A phenylalanine sits on one strand of the target, a PKD domain-containing protein from Gammaproteobacteria, offering a flat, oily ring to a binder. Nearby are a valine, a glutamine and a loop rich in prolines and charged residues. Every structure and binding effect described here is inferred by computation, not observed.

The target sequence: MAVASVDLGNAVGADQKVTTPATTFATTDTIYAAVATTGSAANAVLNAKWTFGDGQTVNESSQTIAPNGDAVTSFHISKPDGWPKGSYKVEISLDGKVVASKDFTVQ

The starting design, a 77-residue minibinder: SGGFELEGYSFEELLRIVKASGNEEALRRLWAFLKPYDSEPESEEEERREREEYERQKREAEAVLRRVIAAARAAAQ

Folding the sequences together gives this model.
């Protein structure tokens, strides 16, 4: 079981895929990370760690999954009073090991 | 509209001012504004209480931050 890709966007569809991939967001956006996986596992842990600037943690969460073939798992963060403008990163870990990261901006 | 702002300073500007001040409480309160609000309340009453608590904490944090801003402005004189 492996992470095949990570896409960011401000919306996901019923299949958990982002509807329009993007790396720049508005301050009022909900920001999604859609994590595509391949293979099967009875118990795997995906973790998303979101950081701002030089590494200040914004949010971190985990999902335990049991994929049977290709699957998409999404993570999201929201801030109703608006995100600070600047540079962000989301790091995806699989079973405690960082396997992907994506940079994005809010403006 | 959009994004955090206080006394005409953006979040990044405030972060620089607060770091330079050495005020650890102000820094902790400023970083708290980064936390997403992703609440799953059990009821509308609980949701209202959480919003009220958030707004109270925000006003308290702003008071601390305004004191740091005022000190920084005075030092720049």
């Amino acid at each position: 079981m492996a992470v095949a890709s990570v896409d960011l966007g401000n919306a996901v569809g019923a299949d958990q895929k982002v509807t329009t991939p993007a790396t720049t967001f508005a301050t009022t956006d909900t920001i999604y990370a859609a994590v595509a996986t391949t293979g099967s596992a009875a118990n795997a842990v995906l973790n998303a760690k979101w950081t701002f600037g030089d590494g200040q943690t914004v949010n971190e969460s985990s999902q335990t999954i049991a994929p049977n073939g290709d699957a998409v798992t999404s993570f999201h963060i929201s801030k109703p009073d608006g995100w600070p403008k600047g540079s962000y990163k989301v790091e995806i870990s699989l079973d405690g090991k960082v396997v992907a990261s994506k940079d994005f901006t809010v403006q | 509209s959009g994004g955090f702002e206080l006394e005409g300073y953006s979040f990044e500007e405030l972060l620089r001012i607060v770091k330079a001040s050495g005020n650890e409480e102000a820094l902790r309160r400023l970083w708290a504004f980064l936390k997403p609000y992703d609440s799953e309340p059990e009821s509308e009453e609980e949701e209202r209480r959480e919003r009220e608590e958030y707004e109270r904490q925000k006003r308290e944090a702003e008071a601390v931050l305004r004191r740091v801003i005022a000190a920084a402005r005075a030092a720049a004189q």

Three binder helices and their loops face that ring, Phe52, and its surroundings. Each design is compared with the template, the best design so far. Mutated residues always belong to the binder, and the partners they touch belong to the target.

The first design has leucine in place of Gly2, tyrosine in place of Glu12 and asparagine in place of Leu34. The first two only graze the target, while Leu34, on the second helix, rests against Phe52, Gln56, Val58 and Pro84. Predicted affinity decreases, and no reliable pose emerges. Polar asparagine may suit this oily patch poorly.

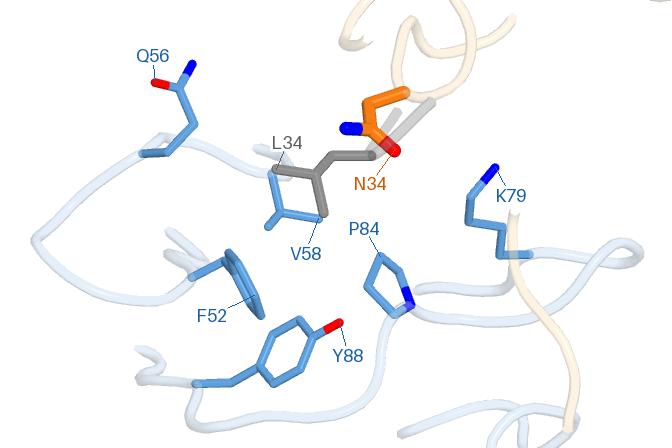
Asparagine in place of Leu34 near target Phe52, Val58 and Pro84, overlaid on the template's pose, with the old side chain gray, the new orange and target residues blue. Here and below, any dashes link polar atoms that lie close in one sampled model; the text goes by what most predictions agree on, which may be fewer bonds.

Next come arginine in place of Leu34 and asparagine in place of Tyr37, a loop residue that pairs backbones with target Ser78 and leans on Pro80. The design ranks lower, its pose uncertain. Burying a charge and losing the ring could both be costly.

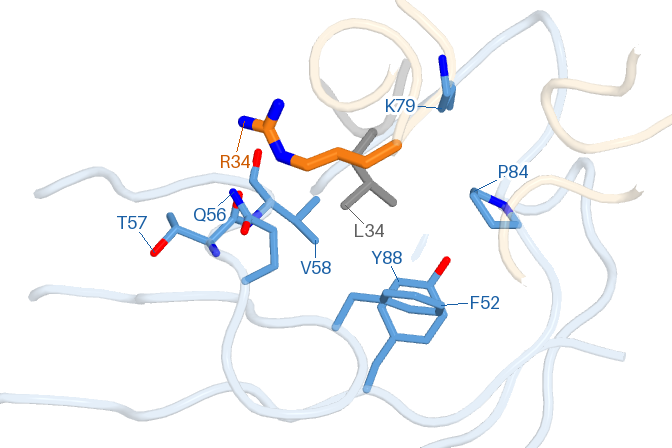
Arginine in place of Leu34 near target Phe52 and Val58, overlaid on the template's pose.

Tyrosine in place of Leu34 arrives with asparagine in place of Asp38, which brushes His76 and Ser78, and glutamate in place of Arg49, which has no steady partner. The calculation disfavors the set and cannot place it confidently. Tyrosine may be too bulky for leucine's spot.

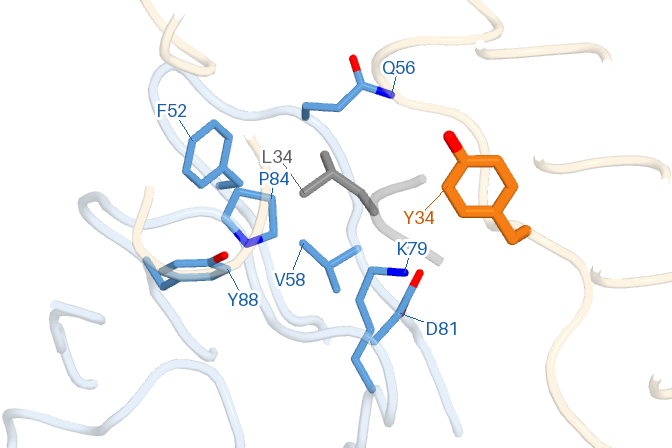
Tyrosine in place of Leu34 near target Phe52 and Pro84, overlaid on the template's pose.

Valine in place of Leu34 is paired with arginine in place of Lys35, which skims Val58 and Lys79. Although both mutations are conservative, the design comes out behind in the prediction. Without a dependable pose, the cause is unclear.

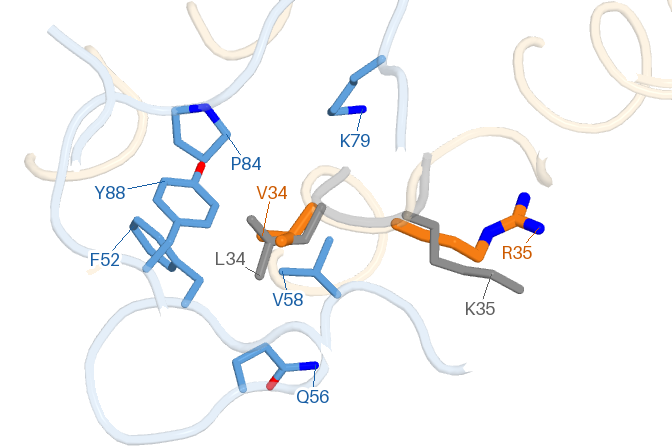
Valine in place of Leu34 and arginine in place of Lys35, near target Phe52, Val58 and Lys79.

Another design has leucine in place of Trp31, valine in place of Ala32 and leucine in place of Lys58. Trp31 lies against Phe52 and Gln56, Ala32 has no steady contact, and Lys58 grazes Asp81. Predicted affinity increases greatly, and this becomes the template. Leu31 keeps the Gln56 contact, Leu58 meets Asp81, and the backbone of Val32 hydrogen-bonds to Lys79 as that of binder Phe33 lets go. The binder's Phe4 now packs against Pro84, and its Tyr54 against Asp81. Removing the bulky tryptophan may let the helix settle, but the credit is shared.

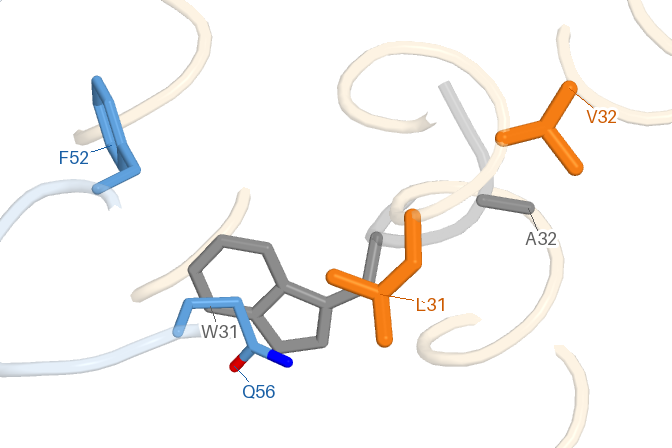
Leucine in place of Trp31 and valine in place of Ala32, with target Phe52 and Gln56.

Now take tryptophan in place of Phe11 and tyrosine in place of Pro36. Phe11, on the first helix, covers Phe52 and Pro84, while Pro36 nestles among Val58, Asn59, Ile77 and Trp83. The design ranks far lower and has no trustworthy pose. Either larger ring could crowd the interface.

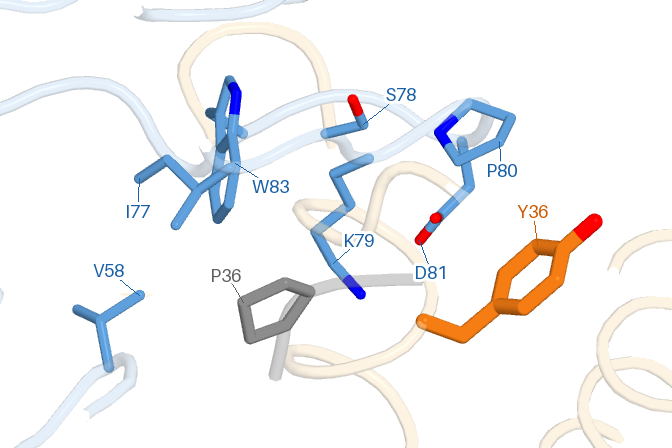
Tyrosine in place of Pro36 near target Val58, Ile77 and Trp83, overlaid on the template's pose.

Glutamine in place of Lys35, whose backbone now bonds to Lys79, accompanies proline in place of Tyr54, which hydrogen-bonds to Lys79 and Asp81 from the third helix. The pair is expected to reduce affinity. Gln35 keeps the backbone bond, but Pro54 hardly reaches Asp81, and other contacts shift. Proline lacks tyrosine's hydroxyl and may also bend the helix.

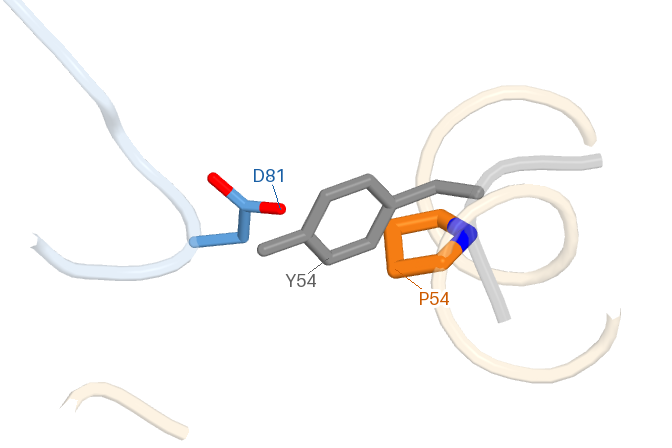
Proline in place of Tyr54 beside target Asp81, with the old binder overlaid on the new pose.

The next design has aspartate in place of Ser1, which brushes Lys85, valine in place of Pro36 and phenylalanine in place of Tyr54. It falls far behind in the prediction, with no convincing pose. Valine may loosen the loop that proline stiffens, and phenylalanine cannot make tyrosine's side-chain hydrogen bonds.

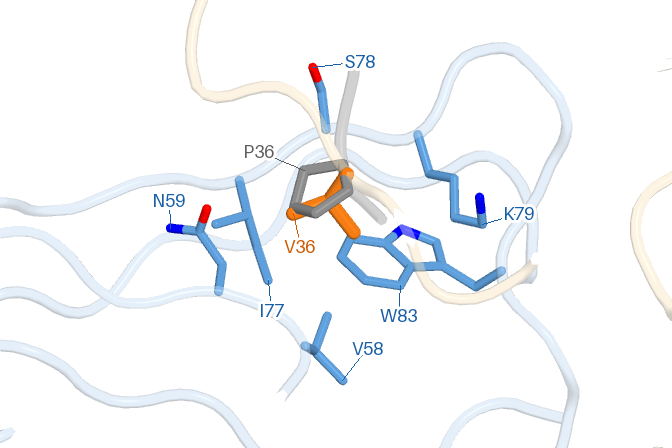
Valine in place of Pro36, near target Val58, Ile77 and Trp83.

Alanine in place of Glu12, which now skims Phe52, comes with proline in place of Ser39, a loop residue without a steady partner. The calculation favors this design, making it the template. Ala12 packs against Phe52, and the binder's Leu15 and Asp38 gain contacts with Gln56 and Ser78, respectively. A methyl group plausibly suits the ring better than a charge does. Pro39 makes no steady contact but may brace the loop.

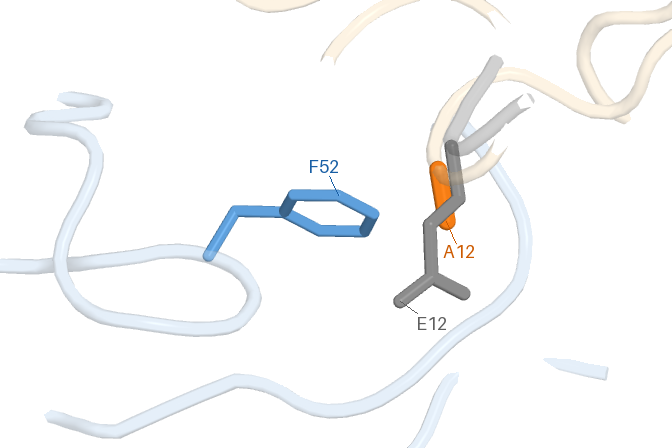
Alanine in place of Glu12, beside target Phe52.

Then come arginine in place of Phe4, phenylalanine in place of Tyr54 and isoleucine in place of Leu58. Phe4 rests on Pro84, Tyr54 bonds to Lys79 and Asp81, and Leu58 now only grazes Asp81. Predicted affinity drops sharply. Arg4 and Ile58 find no steady partners, and Phe54 touches Asp81 without hydrogen bonding. A new bond from binder Ser1 to the Asp81 backbone apparently cannot compensate.

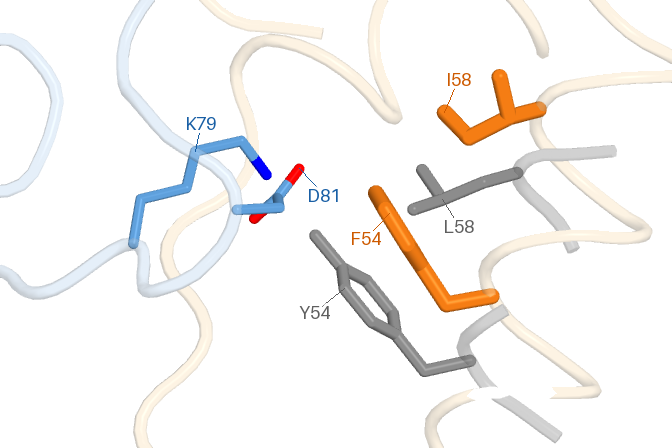
Phenylalanine in place of Tyr54 and isoleucine in place of Leu58, with target Lys79 and Asp81.

Glutamine in place of Gly2 joins aspartate in place of Phe33. Gly2 lightly touches Thr27 and Lys85, and Phe33 brushes Lys79, Gly82 and Pro84. The calculation strongly disfavors the pair and leaves the pose unresolved. Such faint contacts do not explain this, though Phe33 may support the binder's own fold.

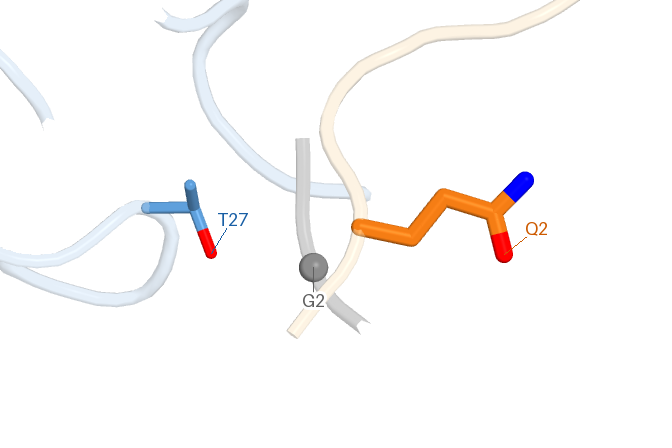
Glutamine in place of Gly2, near target Thr27.

Valine in place of Leu34, which by now also reaches Tyr88, returns alongside lysine in place of Leu58, at the edge of Asp81. Predicted affinity is about unchanged, and the template stays. Val34 retains only Phe52 and Pro84, while Lys58 forms a salt bridge with Asp81. The charge pair may offset the lost packing.

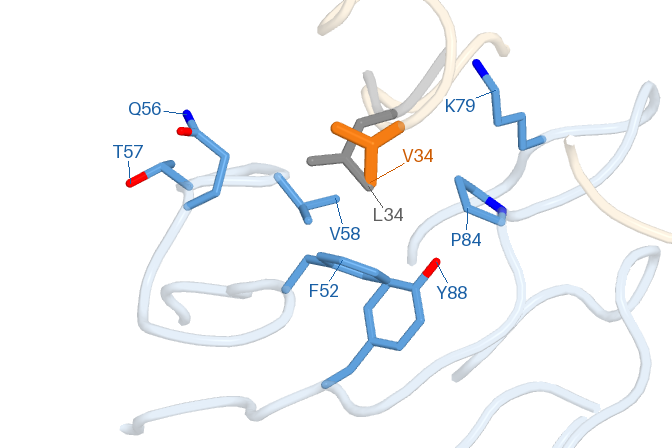
Valine in place of Leu34, near target Phe52, Pro84 and Tyr88.

Aspartate in place of Lys35, the backbone partner of Lys79, is combined with tyrosine in place of the tucked-in Pro36. The result ranks much lower. Asp35 keeps the backbone bond, but Tyr36 lies against Asn59 and Ser78, giving up Val58, Ile77 and Trp83. The ring seems too large for proline's niche.

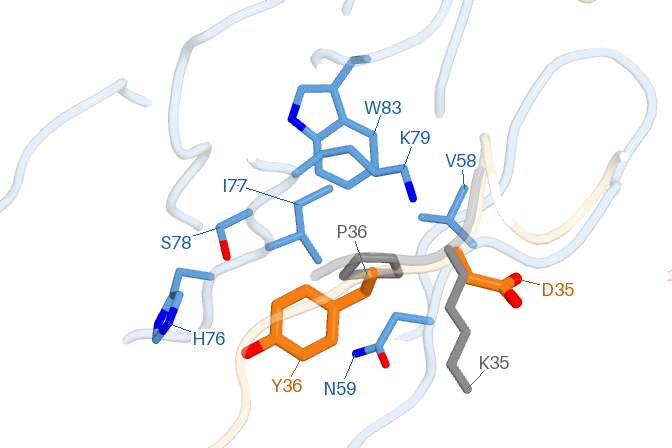
Tyrosine in place of Pro36 and aspartate in place of Lys35, near target Val58, Ser78 and Trp83.

Another set has valine in place of Phe11, serine in place of Leu31 and histidine in place of Pro36, three residues that rest on Phe52, Gln56 and Trp83, respectively. It is expected to reduce affinity greatly. Val11 keeps its partners, Ser31 loses Gln56, and His36 bonds to the backbones of Val58 and Ser78 but leaves Trp83. The new hydrogen bonds seem a poor trade for nonpolar contact.

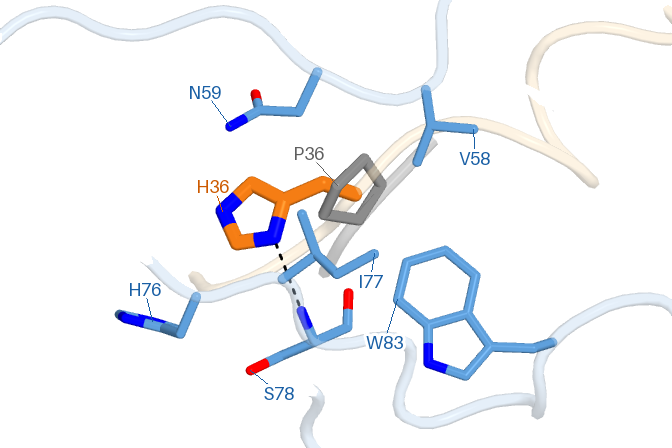
Histidine in place of Pro36, near target Val58, Ser78 and Trp83.

Consider tyrosine in place of Leu15, which lies on Phe52 and Gln56, with glutamate in place of Asp38, which hydrogen-bonds to His76. The design comes out far behind in the prediction. Tyr15 bonds to Gln56 but leaves Phe52, as does binder Ala12, and Glu38 trades His76 for Ile77 and the Ser78 backbone. Uncovering Phe52 is a plausible cost.

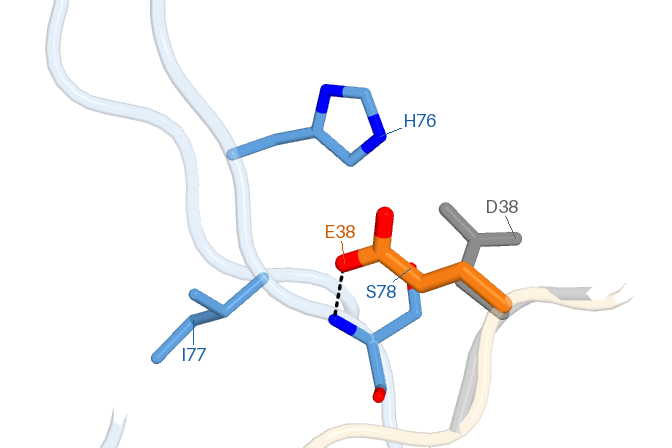
Glutamate in place of Asp38, with target His76, Ile77 and Ser78.

Arginine in place of Lys19, which hydrogen-bonds to Gln56, comes with tryptophan in place of the peripheral Phe33. Predicted affinity decreases steeply. Both new residues keep the old contacts, so the interface offers no explanation.

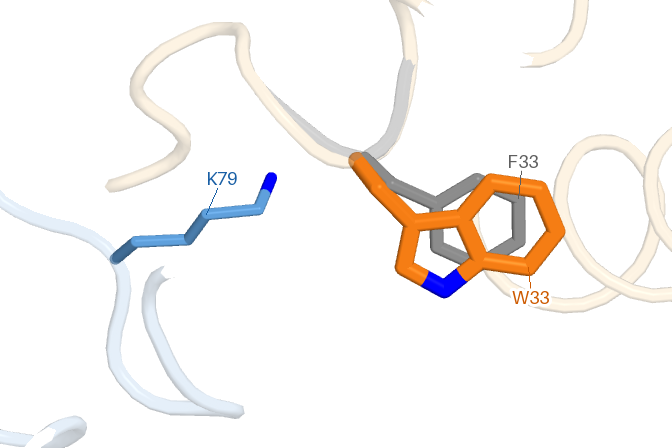
Tryptophan in place of Phe33, near target Lys79.

Next are valine in place of Ser1, now without a steady partner, methionine in place of Phe11, over Phe52 and Pro84, and tyrosine in place of Lys19, beside Gln56. The calculation heavily disfavors them. Met11 keeps both partners, but Tyr19 loses the Gln56 bond and binder Leu34 slips off Tyr88. Those losses may contribute, as may methionine's flexibility.

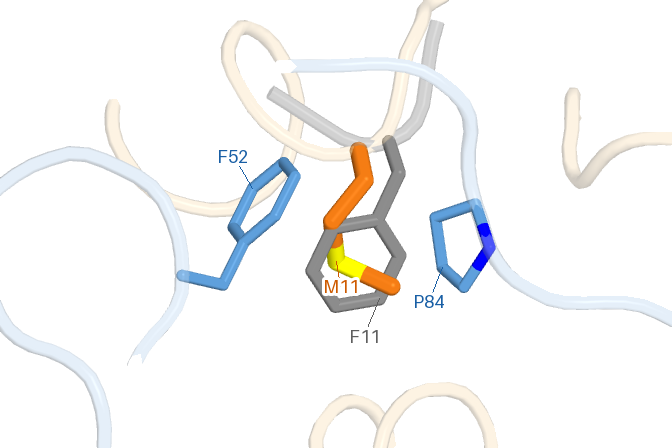
Methionine in place of Phe11, with target Phe52 and Pro84.

Tyrosine in place of Phe33, at the rim near Lys79, accompanies isoleucine in place of Pro36, in the niche by Trp83. This design ranks far lower. The Tyr33 backbone bonds to Lys79, and Ile36 keeps all of proline's partners except Val58. Binder Lys19 gains a salt bridge with target Asp54, but the first helix loses contacts with Phe52 and Gln56, suggesting a shifted fit.

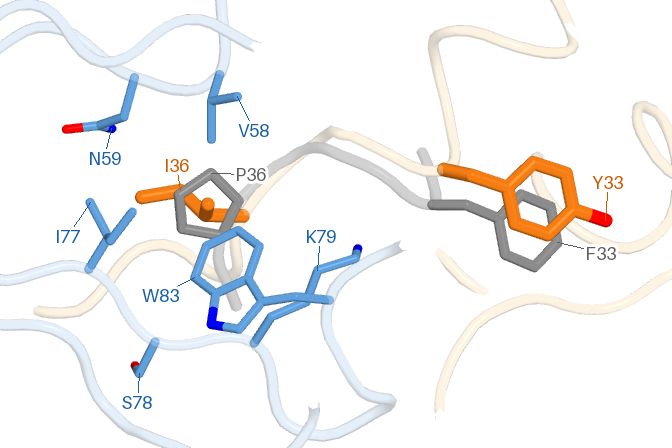
Isoleucine in place of Pro36 and tyrosine in place of Phe33, near target Val58, Lys79 and Trp83.

Asparagine in place of Gly2, which grazes Thr27 and Lys85, is paired with glycine in place of the central Leu34. Predicted affinity plunges, and no reliable pose remains. Glycine probably leaves a hole over Phe52 and may weaken the helix.

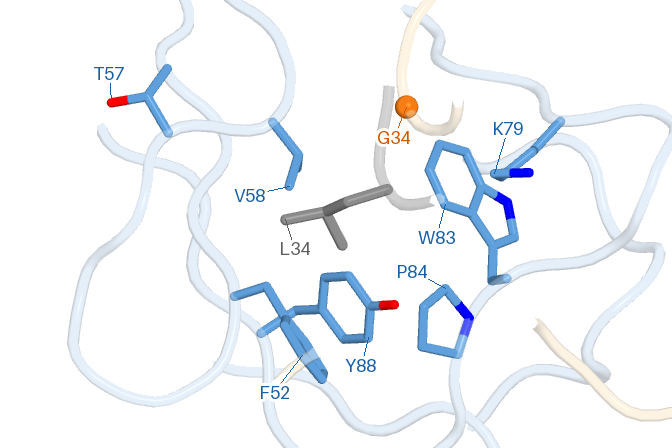
Glycine in place of Leu34, near target Phe52, Val58 and Pro84.

The best design carries Ala12, Leu31, Val32, Pro39 and Leu58, and ranks far above the start with a confidently predicted interface.

Its sequence: SGGFELEGYSFAELLRIVKASGNEEALRRLLVFLKPYDPEPESEEEERREREEYERQLREAEAVLRRVIAAARAAAQ

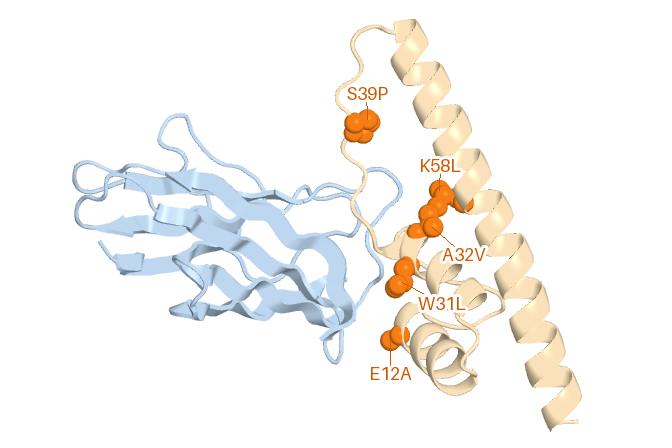
The final complex, with the target pale blue, the binder pale orange and side chains that differ from the start as orange spheres.

Since mutations always come in groups, lessons about single positions are inferences. The predictions favor a nonpolar cover for the target's Phe52 and Pro84, built from the binder's Phe11 and Leu34, with Ala12, Leu15 and Phe4 around them. Valine at 34 holds level only alongside Lys58. At target Gln56, they favor packing from Leu31 and a hydrogen bond from Lys19.

In the binder's loop, they favor compact, rigid Pro36 against the target's Val58, Ile77 and Trp83, followed by Tyr37 pairing backbones with Ser78 and Asp38 bonding to His76. Binder Tyr54 supplies a hydroxyl for target Lys79 and Asp81. What they suggest avoiding is a polar, bulky or absent side chain at binder position 34, any of the tested replacements for Phe11, Phe33, Pro36 or Tyr54, and new hydrogen bonds bought at the expense of close nonpolar packing.